# Mutating a minibinder against a minor tail protein

Target, a minor tail protein: MIDEIIQKLSDEIPRLKERVQGAVDFGKLVAGGQMPSSTFSAFVLPSGLSGRGVYSTTGAFTQEFEEAASIVLAIRSFDASGKQALDPMRELIMEVFRSLGGWAPSEDAPDVLRLLNGRLLSMQAGLLVYQLDFALTDQMRIAR

Starting binder: SSDDVEEAREAARSILRALENGDDESLEELIRRAADGVERFKDNPRAERYLARVLIRLFKVRPSQ

This is the structural model for those sequences.
């Protein structure tokens, strides 16, 4: 799921091309006290796994679960508050939603991605950072 | 591996306890521990997610840098 999202966003959002990275790179950047070098950046992190419905019959058990990914979007701005990045961030959020919403990450995926929520993480030091959470429902079947 | 998942969960709890209790560890040290955990469990998304969530939370409370 994560690698497919990274590739999808990189392919479909020109301002993010080759600026979409994973959790390891996000961790290194944050641990180093660094800002993204690009004006627009995105990081895709695994963020959730939640049990959902169950279907139980004699001889079989099916667990539905929700798998979530967090898309961390960062925009550098010229002003220290980050306010000049608000409109570009709104546009970028809509581009991410148009790219991922209703999309199946693989041919084997039983469901499509849907937006769960979005929230501001930070607006300071010339950087605006926003988090979007997407999820899909998957299943695991266990013979009993 | 289920051992990796439990280890990652415990590492995440340890970091969050240190943050809440005002431990001797600085925020920078806690961030480094979370980032190291993400890299350690990078091949197991089920384990990695515990450290990834902690990393985002520590980023949110981090002063401007």
């Amino acid at each position: 799921m994560i690698d497919e999202i990274i590739q999808k966003l990189s392919d479909e959002i020109p301002r993010l091309k080759e600026r979409v990275q994973g959790a390891v790179d996000f961790g290194k950047l944050v641990a180093g006290g660094q800002m993204p070098s690009s004006t627009f950046s995105a990081f895709v992190l695994p963020s959730g796994l939640s049990g959902r419905g169950v279907y139980s019959t004699t001889g079989a058990f099916t667990q539905e679960f929700e798998e979530a990914a967090s898309i961390v979007l960062a925009i550098r701005s010229f002003d220290a508050s980050g306010k000049q990045a608000l409109d570009p961030m709104r546009e970028l959020i809509m581009e991410v939603f148009r790219s991922l919403g209703g999309w199946a990450p693989s041919e084997d995926a039983p469901d499509v991605l849907r937006l769960l929520n979005g929230r501001l993480l930070s607006m300071q030091a010339g950087l605006l950072v926003y988090q979007l959470d997407f999820a899909l429902t998957d299943q695991m079947r266990i013979a009993r | 591996s289920s051992d990796d998942v439990e280890e990652a969960r415990e590492a995440a709890r340890s970091i969050l306890r240190a943050l809440e209790n005002g431990d001797d560890e600085s925020l920078e040290e806690l961030i480094r521990r979370a980032a190291d955990g993400v890299e350690r469990f990078k091949d197991n998304p089920r384990a990695e997610r515990y450290l990834a969530r902690v990393l985002i939370r520590l980023f949110k409370v981090r002063p401007s840098q």

The site joined a target helix, bearing A23, V24, F26, G27, V30 and A31, to strands that included L45 to G48 and R119 to Q124. The 65-residue binder laid its second helix against the target helix and its third mainly across the strands.

All structures and effects on binding described here were computed, not measured. Each step mutated the best design so far, called the reference, and was compared with it.

## Step 1. P45F + K60E

In the binder's third helix, P45 grazed target P46, and K60 rested on target L121. Applied to the starting design, the pair was predicted to favor binding, and the result became the reference.

F45 packed against target I2 and P46, while E60 kept the L121 contact and formed a salt bridge with target R119. Binder R46 lost its contact with target L49. Reversing the charge beside an arginine plausibly helped, as might the added nonpolar surface, but this step could not separate them.

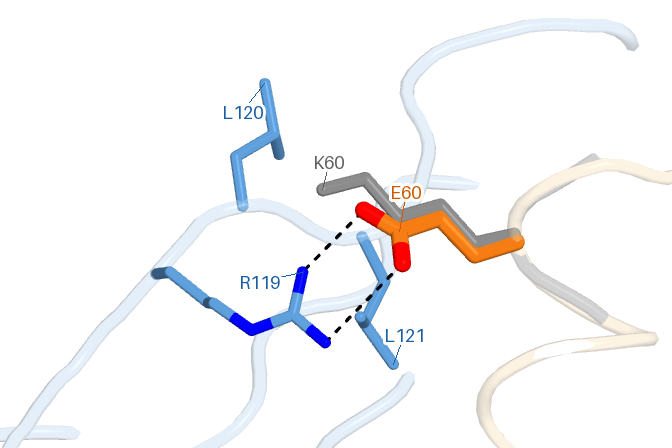
K60E beside target R119, L120 and L121, with the old side chain gray, the new one orange and target residues blue. Here and below, any dashes link polar atoms that lie close in one sampled model; the text goes by what most predictions agree on, which may be fewer bonds.

## Step 2. E48G + I56A

On the same helix, E48 lay against target P46, and I56 against target L45 and L121. The model indicated a greatly weakened interface, and both mutations were discarded.

No reliable bound structure emerged. Alanine may have left a gap between the leucines, and glycine may have destabilized the helix.

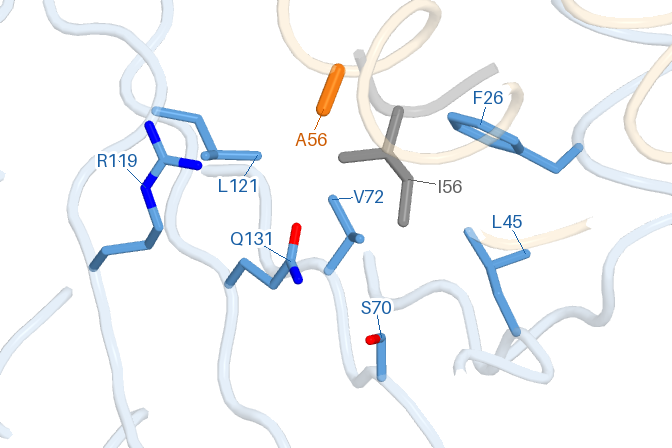
I56A among target residues including L45, V72, L121 and Q131.

## Step 3. E48M

Binder E48, the neighbor of target P46, was next changed alone. E48M gave what was predicted to be a poorer binder than the reference, so glutamate stayed.

Methionine kept P46 and also reached target A23, so the contacts did not explain the decline. The position may prefer a polar side chain.

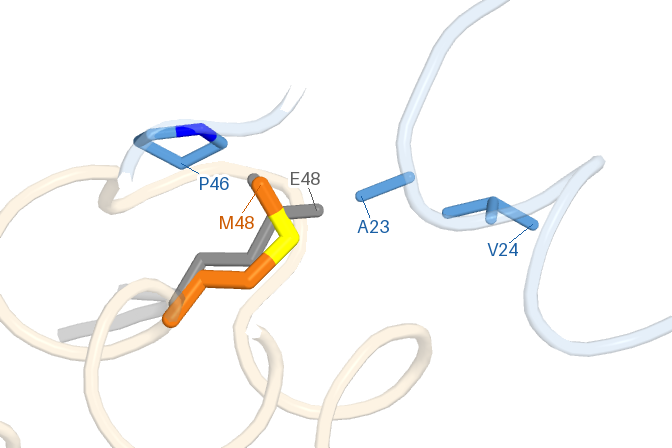
E48M near target A23, V24 and P46.

## Step 4. E60W + R62Y

Binder E60 paired with target R119 and touched L121, while R62 brushed target V30, G33 and Q124. With both made aromatic, predicted binding was sharply reduced, and the pair was dropped.

The variant could not be placed with confidence. Loss of the salt bridge or crowding by either ring could have been responsible.

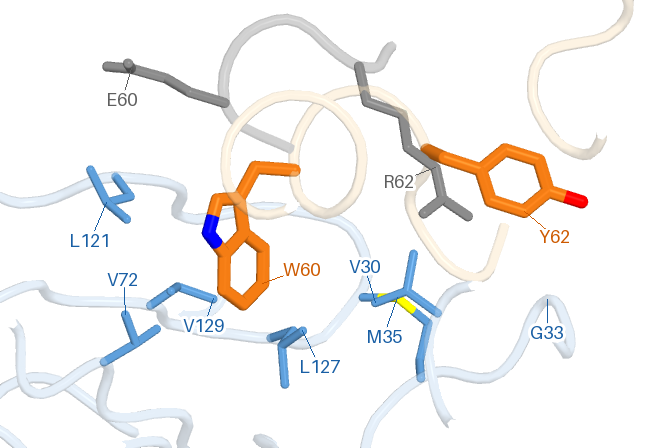
E60W + R62Y with target residues including V30, G33 and L121.

## Step 5. R32N + F59I

R32, in the second helix, scarcely met target A31, whereas binder F59 nestled among target F26, V30, L121, S122 and V129. Applied to the reference, these mutations strongly disfavored binding in the model and were not kept.

No dependable pose was found. Losing the ring that spanned the target's helix and strands seemed the likelier cause, although F59I was not tested alone.

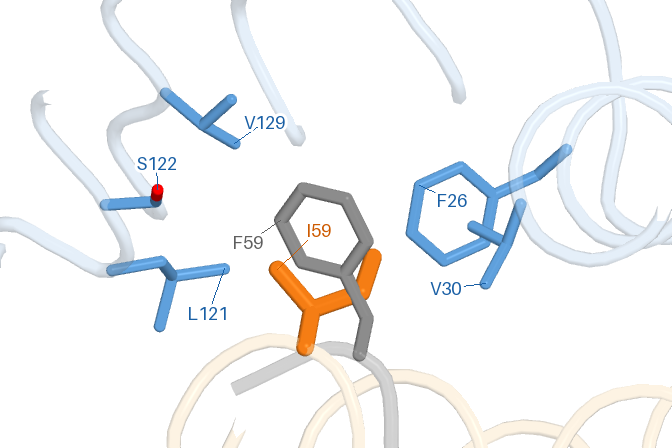
F59I amid target F26, V30, L121, S122 and V129.

## Step 6. E28Q

E28, in the second helix, had no consistent target contact. The model suggested that E28Q left the interface about as strong, and the reference stood.

Glutamine made a hydrogen bond to the backbone of target A31, while binder S64 lost contact with target Q124. Such a bond may gain little because it replaces bonds to water.

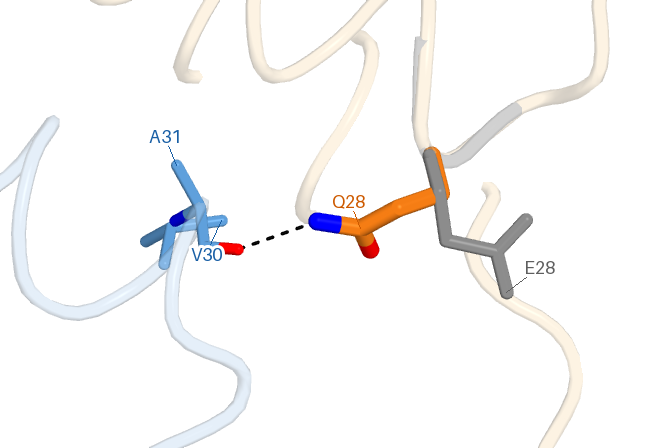
E28Q beside target V30 and A31.

## Step 7. P63A

P63, at the end of the third helix, lightly touched target Q124. P63A yielded a predicted better binder, which became the reference.

Alanine only skimmed target L121, S122 and Q124, and binder S64 lost its packing on Q124, so added packing was an unlikely explanation. Proline lacks the amide hydrogen used in helical bonding, and removing it may have let the last turn settle.

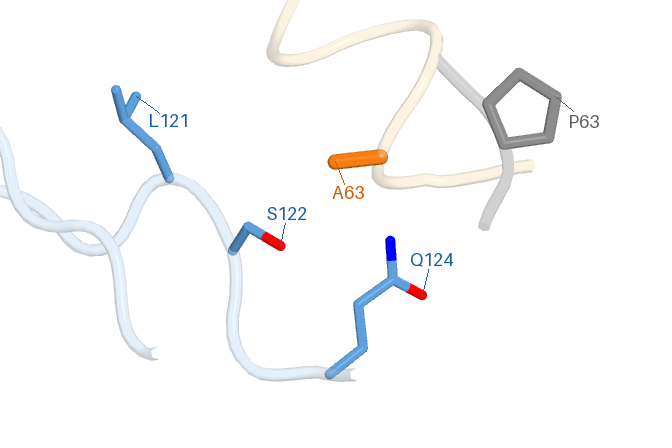
P63A near target L121, S122 and Q124, with the old binder overlaid on the new pose.

## Step 8. E48Q + R49S

Binder E48 touched target P46, and R49 stretched along target P46 to L49. With both mutations applied, binding was expected to be enhanced, and both were carried forward.

Q48 retained P46, and S49 covered only target P46 and S47. Binder K42 and L55 lost contact with target V24 and G27, respectively. These losses did not account for the gain; perhaps uncharged side chains better suited this uncharged stretch of strand.

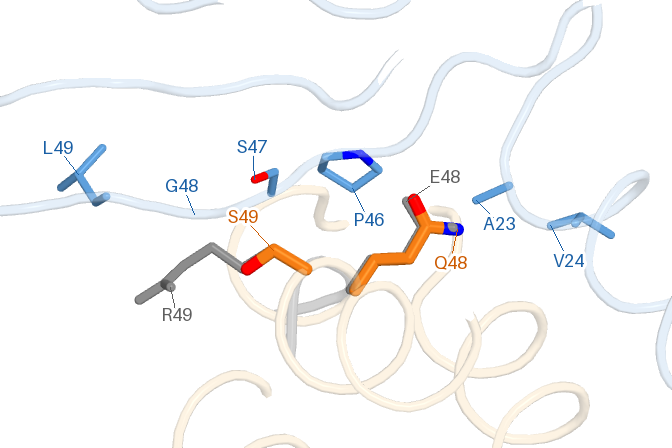
E48Q + R49S beside target A23, V24 and P46 to L49.

## Step 9. L55G

L55, midway along the third helix, packed against target F26 and V30. Applied to the reference, L55G was computed to disfavor binding heavily and was rejected.

Glycine retained only a faint contact with F26. It probably cost both hydrophobic burial and helix stability.

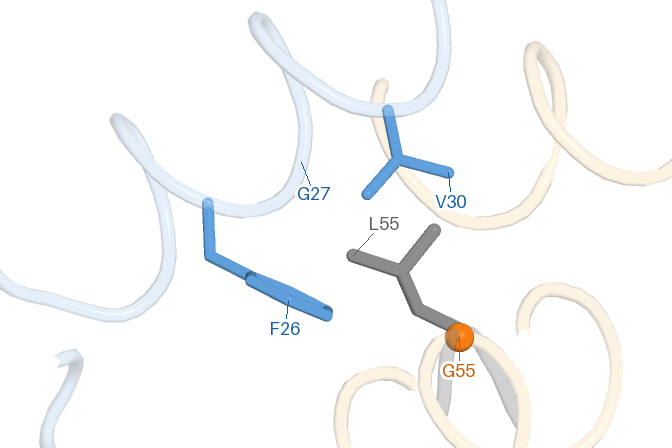
L55G facing target F26, G27 and V30.

## Step 10. E39S

E39, in the second helix, leaned on target V24. According to the model, E39S left interface strength essentially intact, and it was not adopted.

Serine hardly reached V24, suggesting that the original contact contributed little.

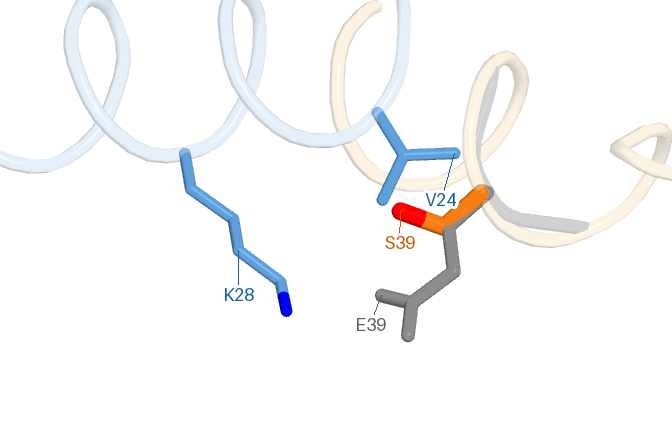
E39S near target V24 and K28.

## Step 11. F45N + S49L

Binder F45 contacted target I2 and P46, and S49 contacted target P46 and S47. The double mutant was predicted to bind on par with the reference, which was retained.

N45 kept only P46, binder L49 added target G48, and binder A63 gained target S122. Binder R53 lost its hydrogen bond to the target S47 backbone. These changes may have canceled out, or each may have been minor.

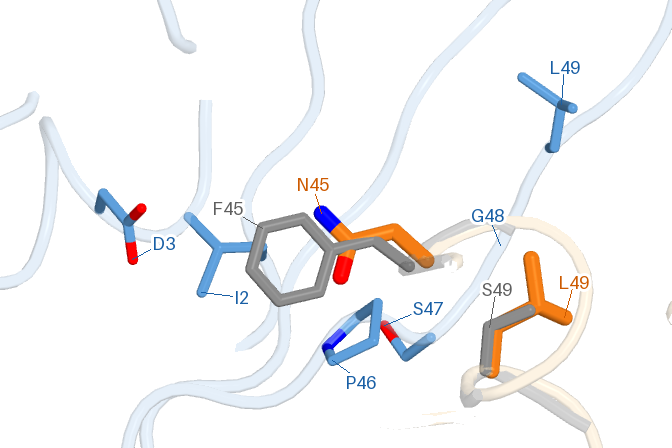
F45N + S49L with target I2, D3 and P46 to L49.

## Step 12. A18S + E29Q

Neither A18, in the first helix, nor E29, in the second, touched the target consistently. With both mutated, modelled binding was maintained, and the reference stayed unchanged.

The new residues also lacked steady contacts, which probably explained the tolerance.

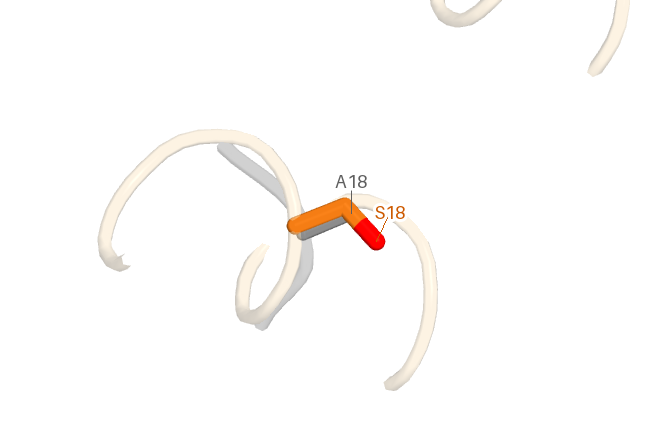
A18S, with no target residue near enough to show.

## Step 13. R32G + S49A

Binder R32 grazed target A31, and S49 sat on target P46 and S47. Applied to the reference, the pair was predicted to be neutral for binding and was set aside.

Both smaller residues preserved those contacts, so neither the arginine side chain nor the serine hydroxyl appeared essential.

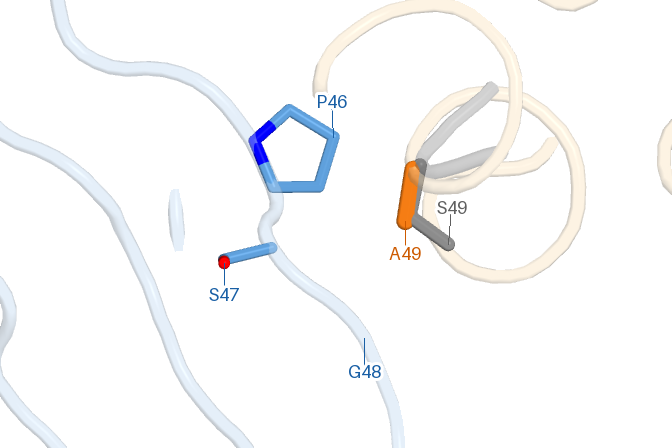
S49A against target P46, S47 and G48.

## Step 14. S49L

Binder S49, still against target P46 and S47, now became leucine alone. The model found the interface about equally strong, and serine remained.

Leucine again reached target G48, and binder R53 again lost its hydrogen bond. Binder F45, A52 and L55 gained contacts with target M1, P46 and G27, respectively, without evident benefit. Since step 11 fared similarly with asparagine at position 45, the F45 ring seemed dispensable in this background.

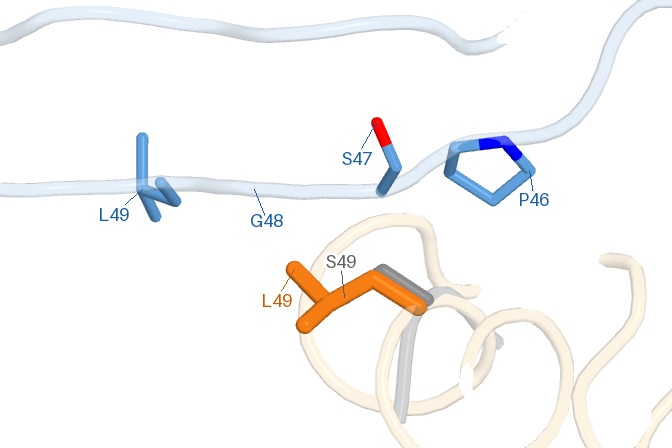
S49L along target P46 to L49.

## Step 15. F59Y

Binder F59 lay among target V30, L121, S122 and V129. F59Y gave a binder expected to match the reference and was not carried forward.

Tyrosine kept the same partners, suggesting that the ring preserved the packing and the hydroxyl found room.

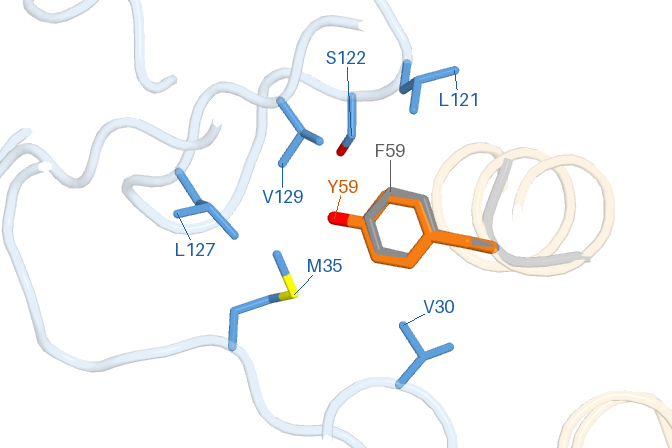
F59Y among target residues including V30, L121, S122 and V129.

## Step 16. R53L + R62V

Binder R53 packed on target S47 and hydrogen-bonded to its backbone, while R62 bonded to the backbone of target V30. With both arginines replaced, computed binding was roughly maintained, and the reference held.

L53 still touched S47, and V62 just brushed target M35. Binder F45 gained target M1, L49 and E67, but L55 lost target V30, and I56 and F59 lost target L121. The binder may have shifted, trading contacts at one end of the site for contacts at the other.

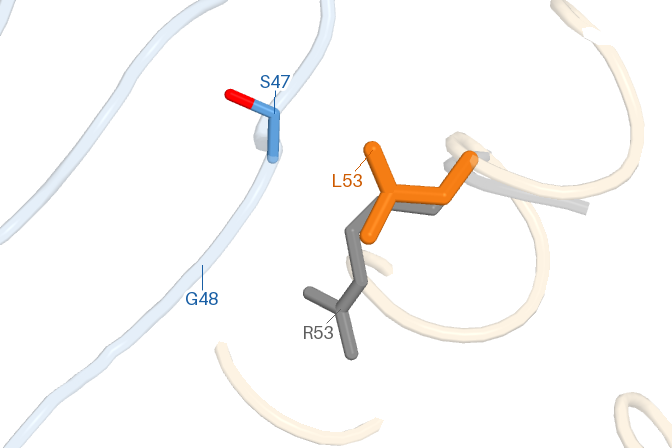
R53L beside target S47 and G48.

## The final design

The best design came from step 8 and carried P45F + E48Q + R49S + K60E + P63A. It was predicted to bind far better than the start, with a confidently modelled interface that included a backbone hydrogen bond from binder A63 to target Q124.

Final binder: SSDDVEEAREAARSILRALENGDDESLEELIRRAADGVERFKDNFRAQSYLARVLIRLFEVRASQ

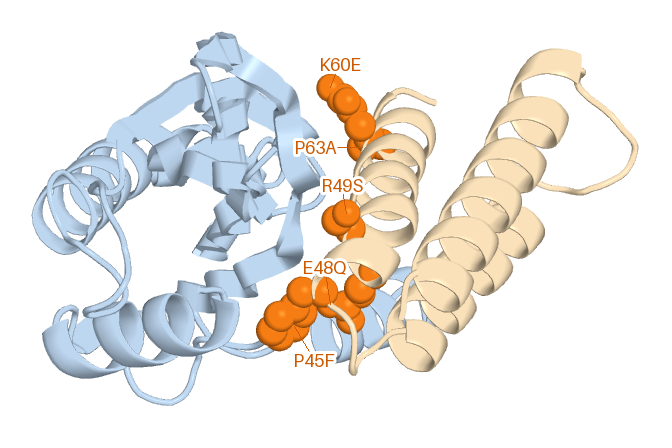
The final complex, with the target pale blue, the binder pale orange and the mutated side chains as orange spheres.

## What the target wants

The predictions favored a hydrophobic face on the binder's third helix: leucine at 55 against target F26 and V30, isoleucine at 56 against L45 and L121, and phenylalanine or tyrosine at 59 between V30 and the strands. Every variant that shrank one of these fared far worse, although only L55G did so in isolation. Binder I31, A35 and V38 covered the target helix but were never varied.

Around this core, the favored designs had glutamate at 60 opposite target R119, alanine rather than proline at 63, and glutamine at 48 together with an uncharged residue at 49. Binder positions 28, 32, 39, 45 and 53 tolerated substitution, and 62 accepted valine. The predictions argued against trimming the core, placing methionine at 48, or putting large aromatic residues at 60 and 62 together.